The starting design was a nanobody of 122 residues, set against the copper chaperone PCu(A)C from Alphaproteobacteria, or possibly one domain of it.

Target sequence: RPGAAYLTLKSDVDDRLVGVTTPVADEVTLHATETDTAGVSWMTRIEALDLLAEEAVTLTPGSMHLMLTGLSEKLAEGSTFPLTLRFETAGEIRIDVPVLGVAAIGPEGPAE

Starting nanobody: QVQLQESGGGLVQAGGSLRLSCAASGTTRRLSTSGWYRQAPGKEREFVATIILGRIEIYADSVKGRFTISRDNAKNTVYLQMNSLKPEDTAVYYCAVSDADDGGVVSPFKYWGQGTQVTVSS

Folding the sequences together gives this model.
């Protein structure tokens, strides 16, 4: 089952998050939840995330998340896993994201 | 050889604020990427916030809206303003930096401080 990760990003100039990778998964993709005027929601894959100057972008449940597909192993609560974020202008950075609670990521992770 | 000195930790009541500082010395180059990590007893060190090129701020979900990372390039110092502190923020906080000449992949951070204790009482 895919895992999810959440972050908040802010840039003082326009930039774009153009890739996310991790050694613990085959693929990391960004998804947004969209809702029409009738209240129907769906998820849309985002190829790149625009960061407008001075505007924070928050990945939260129900709005946007990073989805990890093809996890190679179950990730235990209390451990961390690396994410590499690639920005069009700012370059790449690796961060170590904690595995949290029932949202733990693994090949047979929780439903939902 | 870059040397990092954290300061500003301490004991604070829940709901309070602290401002951590990390001064870098030992280089004439401007450091491109700075970050804060923390390690609580019995847990692995976890990401808190990163600032890239003084322009992009990245925050862990657990601290969003409460913590702010910033950098003073003239002083070669990075700050972490921590507001609305909770007991679960109790940890040793580490400053980490990388320089602009390490190429396109910034992983892991090249230089680390010795840490400063933050204790939030309930």
């Amino acid at each position: 089952r895919p895992g999810a990760a959440y972050l908040t990003l802010k840039s003082d100039v326009d930039d774009r998050l153009v890739g996310v990778t991790t050694p613990v998964a085959d693929e990391v993709t960004l998804h947004a939840t969209e809702t029409d005027t009738a209240g129907v929601s769906w998820m849309t894959r985002i190829e790149a995330l625009d960061l407008l100057a001075e505007e924070a972008v928050t990945l939260t449940p129900g709005s946007m998340h990073l989805m990890l597909t093809g996890l190679s192993e179950k990730l235990a609560e209390g451990s961390t896993f690396p994410l590499t974020l690639r920005f069009e202008t700012a370059g790449e950075i690796r961060i170590d994201v904690p595995v949290l609670g029932v949202a733990a990521i693994g090949p047979e992770g929780p439903a939902e | 050889q870059v040397q990092l000195q954290e300061s500003g930790g301490g004991l604070v009541q829940a709901g309070g604020s602290l401002r951590l500082s990390c001064a870098a010395s030992g280089t004439t180059r401007r450091l491109s990427t700075s970050g804060w990590y923390r390690q609580a007893p019995g847990k692995e060190r976890e990401f808190v916030a990163t600032i890239i090129l003084g322009r992009i701020e990245i925050y862990a979900d657990s601290v969003k809206g409460r913590f702010t990372i910033s950098r003073d390039n003239a002083k070669n110092t990075v700050y972490l303003q921590m507001n609305s502190l909770k007991p679960e923020d109790t940890a040793v906080y580490y400053c980490a930096v990388s320089d602009a000449d390490d190429g396109g992949v910034v992983s892991p951070f090249k230089y680390w401080g010795q840490g400063t204790q933050v204790t939030v009482s309930s």

Numbering is sequential along each chain, with no antibody scheme applied. All structures and outcomes here were computed, so every change in binding is a prediction rather than a measurement.

CDR2 ran alongside a target strand, its Arg55, Glu57 and Tyr59 forming backbone hydrogen bonds with the target's Asp12, Lys10 and Thr8. Between them, Ile56 and Ile58 reached a largely hydrophobic surface around target Phe87. Framework residues Glu44 and Phe47 hydrogen-bonded to target Thr80 and Asp96, while side chains from all three CDRs gathered around target Ile93.

## Round 1: Ile52Val

Ile52Val, in CDR2, came out ahead in the prediction and was kept. Isoleucine had touched target Phe87 and Ile93; valine, one carbon smaller, touched only Ile93. Binder Arg55 rearranged, gaining hydrogen bonds to the backbone of target Ser11 and Asp12, so the smaller residue may have let the loop settle differently.

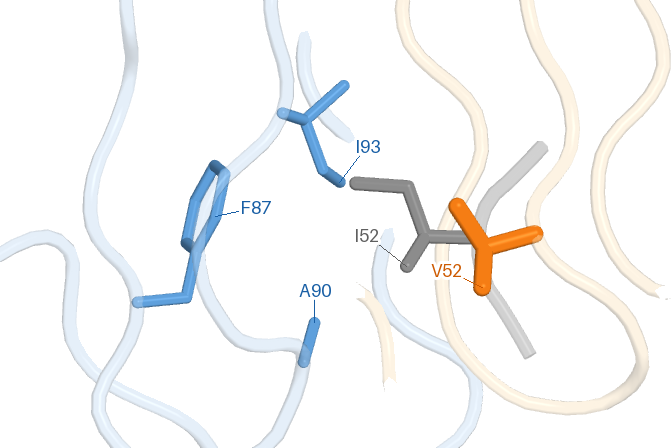
Ile52Val beside target Phe87, Ala90 and Ile93, with the old side chain gray, the new one orange and the target's residues blue. In every panel, a dashed line is a polar contact in that particular model; the description keeps to bonds found in a majority of the models.

## Round 2: Leu53Asn

Next door, Leu53Asn came out ahead and joined the working design. Leucine by then had no steady target contact, whereas asparagine hydrogen-bonded to the backbone of target Ala90, plausibly because an amide suits an exposed loop backbone. Binder Glu44 gained a backbone bond with target Gly78, though Arg55 lost its new bonds.

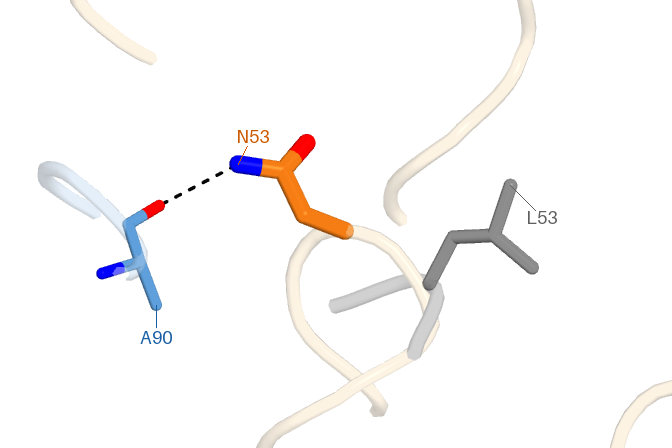
Leu53Asn near target Ala90, with the old binder laid onto the new pose.

## Round 3: Thr50Asp

The prediction put Thr50Asp, in CDR2, far behind. Threonine had rested against target Ile93, and with aspartate the nanobody could not be placed reliably. A charge beside that hydrophobic side chain was probably costly.

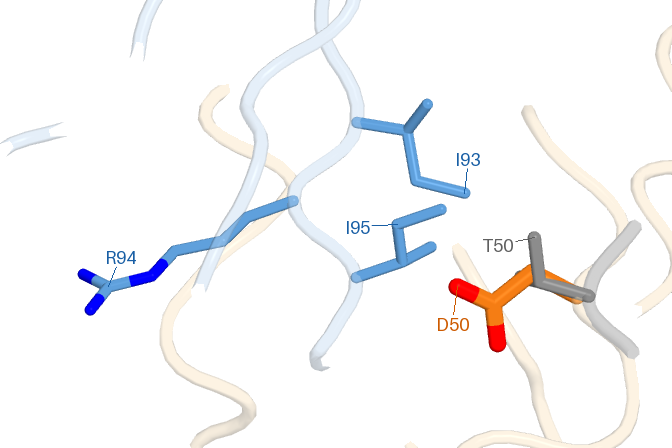
Thr50Asp with target Ile93, Arg94 and Ile95.

## Round 4: Ala100Leu

Ala100Leu, in CDR3, came out behind. Neither residue touched the target consistently, although the framework lost contacts with target Gly78 and Pro98. Nothing at position 100 itself explained the result.

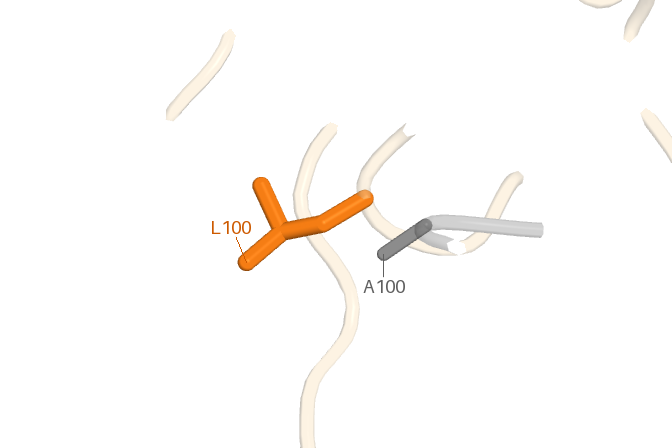
Ala100Leu, with no target residue close enough to draw.

## Round 5: Val106Leu

Also in CDR3, Val106Leu fell behind the working design. Valine had lain against target Glu92, and leucine reached Ile93 as well. The added hydrophobic contact brought no predicted benefit, perhaps because leucine's shape fitted less well.

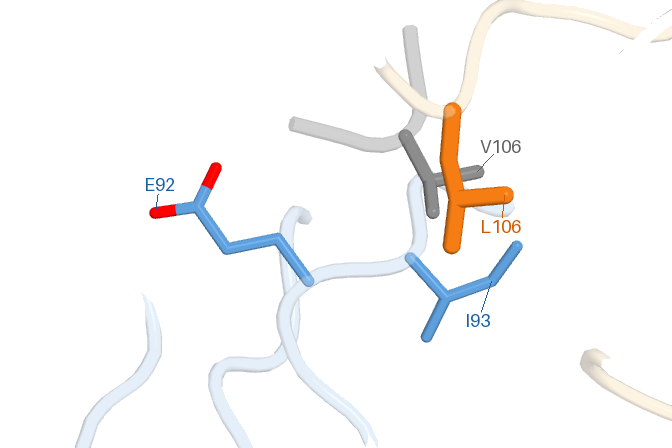
Val106Leu against target Glu92 and Ile93.

## Round 6: Thr50Lys

Thr50Lys came out far behind. Replacing the threonine beside target Ile93 again left the binding pose uncertain. With both charges faring badly, the site appeared to favor a compact, neutral residue.

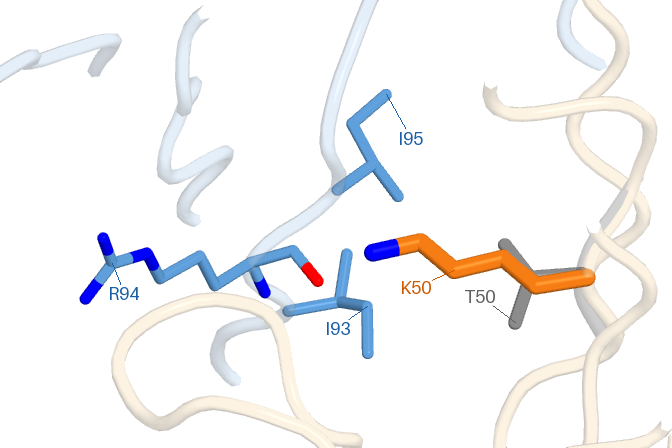
Thr50Lys near target Ile93, Arg94 and Ile95, with the variant laid onto the earlier design's pose.

## Round 7: Tyr59Gln

With Tyr59Gln, in CDR2, the design dropped far behind in the prediction. The backbone bond with target Thr8 survived, but the ring's contact with that residue went, as did binder Glu57's packing against target Lys10. The ring probably helped support the paired strands.

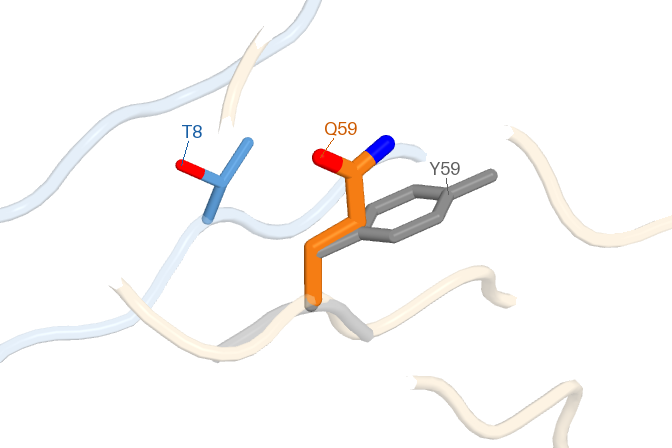
Tyr59Gln beside target Thr8.

## Round 8: Phe109Tyr

Phe109Tyr, in CDR3, came out behind. Phenylalanine had leaned on target Ile93, while tyrosine found no steady partner, and framework hydrogen bonds to target Thr80 and Asp96 were lost. The added hydroxyl may have been hard to accommodate on this hydrophobic spot.

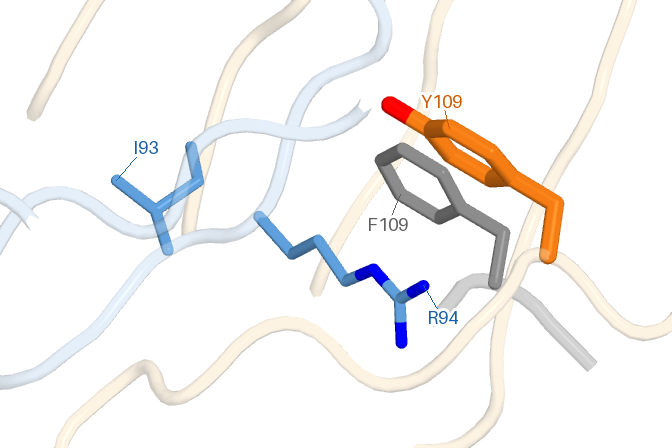
Phe109Tyr with target Ile93 and Arg94.

## Round 9: Tyr59Leu

Tyr59Leu ended up behind, though by less than glutamine had. It too kept the backbone bond with target Thr8 while losing the packing against Thr8 and Lys10. Hydrophobicity alone did not seem to replace a broad, flat ring.

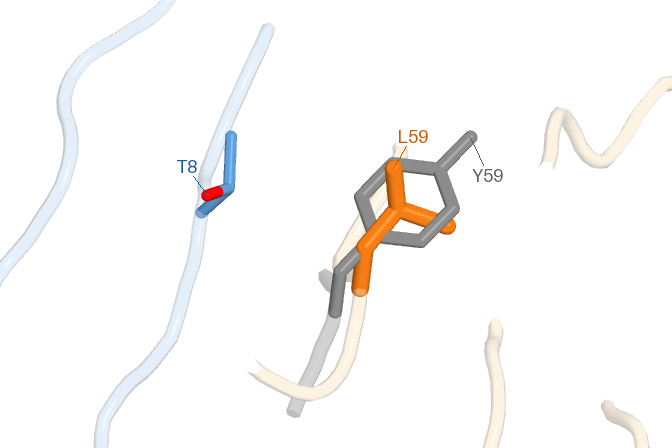
Tyr59Leu beside target Thr8.

## Round 10: Val106Ala

The prediction placed Val106Ala behind. Valine's contact with target Glu92 gave way to a faint brush against Glu92 and Arg94. Since larger and smaller residues had both lost ground, valine was probably a good match for the space.

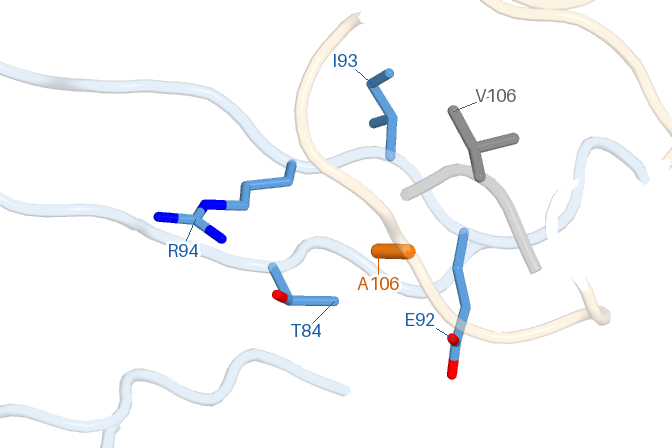
Val106Ala with target Thr84, Glu92, Ile93 and Arg94.

## Round 11: Asn53Met

Asn53Met came out far behind. Methionine lost the hydrogen bond to target Ala90 and made no lasting contact in its place, and the framework's bond with target Gly78 also went. Together with the earlier leucine, this suggested that a short polar residue suited the position better than a hydrophobic one.

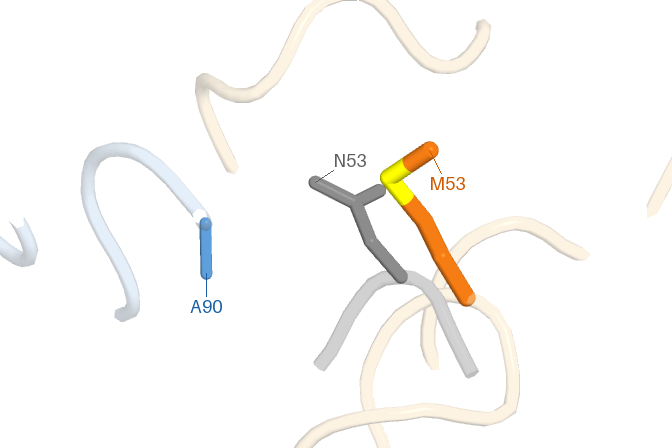
Asn53Met near target Ala90.

## Round 12: Ile56Thr

Ile56Thr, in CDR2, landed far behind in the prediction. Isoleucine had nestled among target Ser11, Asp15, Phe87 and Ala90; with threonine, no dependable pose emerged. The smaller, more polar side chain probably weakened a central anchor.

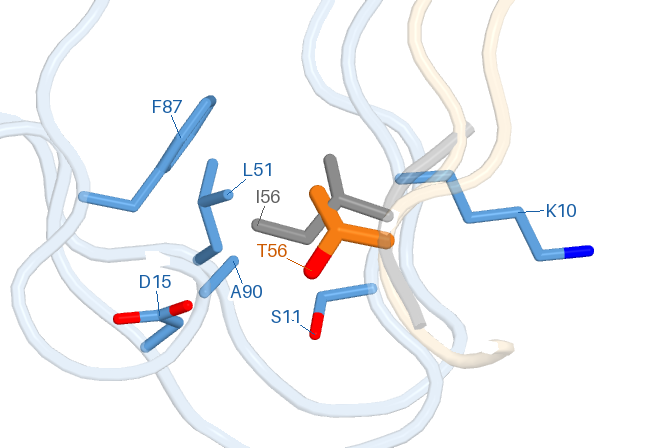
Ile56Thr among target Lys10, Ser11, Asp15, Leu51, Phe87 and Ala90.

## Round 13: Arg55Val

Arg55Val, also in CDR2, left the design far behind. Arginine had formed a salt bridge and a backbone bond with target Asp12 and lain against Val13. The variant's placement was uncertain, plausibly because valine offered neither the charge nor the reach.

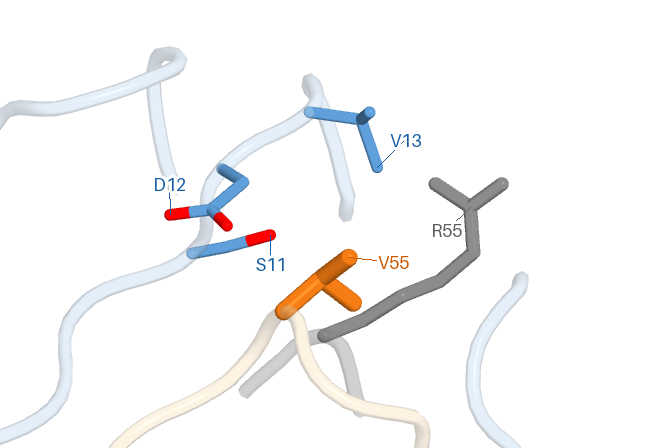
Arg55Val with target Ser11, Asp12 and Val13.

## Round 14: Val105Ala

Val105Ala, in CDR3, came out behind. Valine had only grazed target Glu92, and alanine grazed Arg94 instead. Framework hydrogen bonds with target Gly78, Thr80 and Asp96 disappeared, hinting at a shifted pose that such light local contacts did not explain.

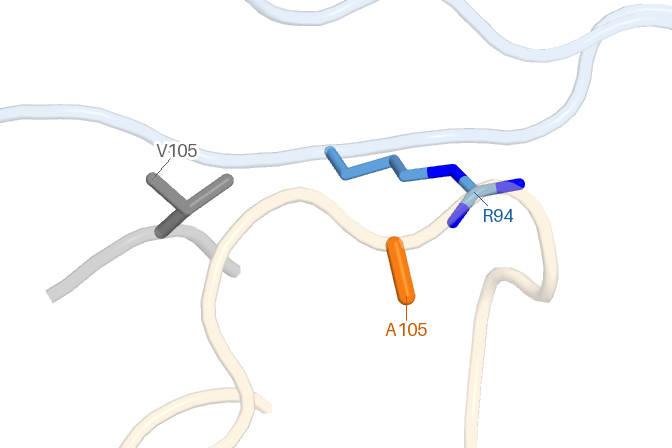
Val105Ala near target Arg94, with the old binder laid onto the new pose.

## Round 15: Pro108Asp

Pro108Asp, in CDR3, came out ahead in the prediction and was carried forward. Proline had scarcely reached target Arg94, whereas aspartate formed a salt bridge with it. No other contact changed, making the charge pair the likeliest cause.

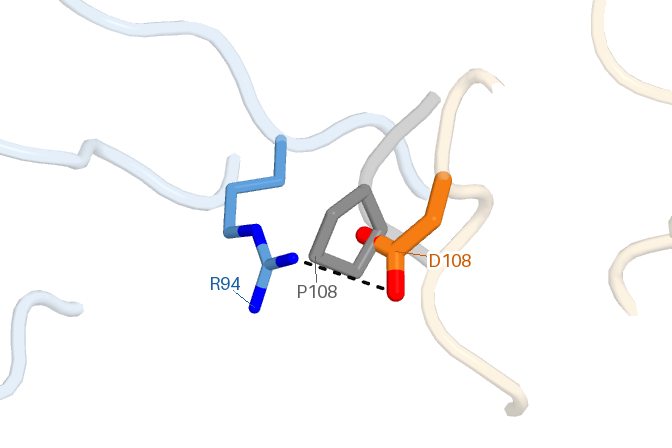
Pro108Asp facing target Arg94.

## Round 16: Ile56Thr

Made on the updated working design, Ile56Thr again came out far behind. This time a pose was obtained, in which threonine touched target Phe87 but lost Ser11, Asp15 and Ala90. Binder Asn53 and Arg55 gained contacts with target Ala90, Asp12 and Val13, apparently too little to make up for the underfilled site.

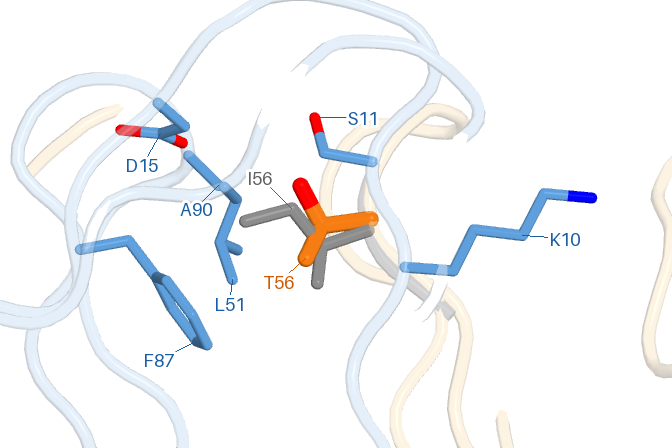
Ile56Thr in the updated design, among target Lys10, Ser11, Asp15, Leu51, Phe87 and Ala90.

## The resulting design

The best design combined Ile52Val, Leu53Asn and Pro108Asp. It came out far ahead of the start in the prediction, with a confidently modelled interface.

Final nanobody: QVQLQESGGGLVQAGGSLRLSCAASGTTRRLSTSGWYRQAPGKEREFVATIVNGRIEIYADSVKGRFTISRDNAKNTVYLQMNSLKPEDTAVYYCAVSDADDGGVVSDFKYWGQGTQVTVSS

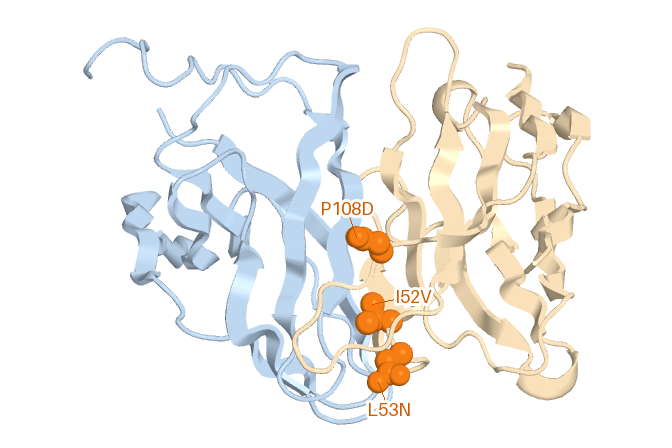
The whole final complex, with the target pale blue, the binder pale orange and the side chains that differ from the start as orange spheres.

## What the target wants

The predictions favored a CDR2 paired by its backbone with target Thr8, Lys10 and Asp12. On the binder, that went with arginine at 55 facing target Asp12, isoleucine at 56 beside target Phe87, and tyrosine at 59 over target Thr8. Binder Ile58 and the framework contacts with target Thr80 and Asp96 also carried the interface, but were never edited.

Around target Ile93, the predictions preferred compact, neutral residues at binder positions 50 and 52, and phenylalanine at 109. Polar residues helped where they had a partner: Asp108 opposite target Arg94, and Asn53 at target Ala90, although the final model showed the latter as a close contact without the hydrogen bond.

The computed outcomes argued against charge at binder position 50, long hydrophobic residues at 53, shrinking 55 or 56, removing the ring at 59 and adding a hydroxyl at 109. They also favored leaving Ala100, Val105 and Val106 as they were, despite those residues' sparse contacts.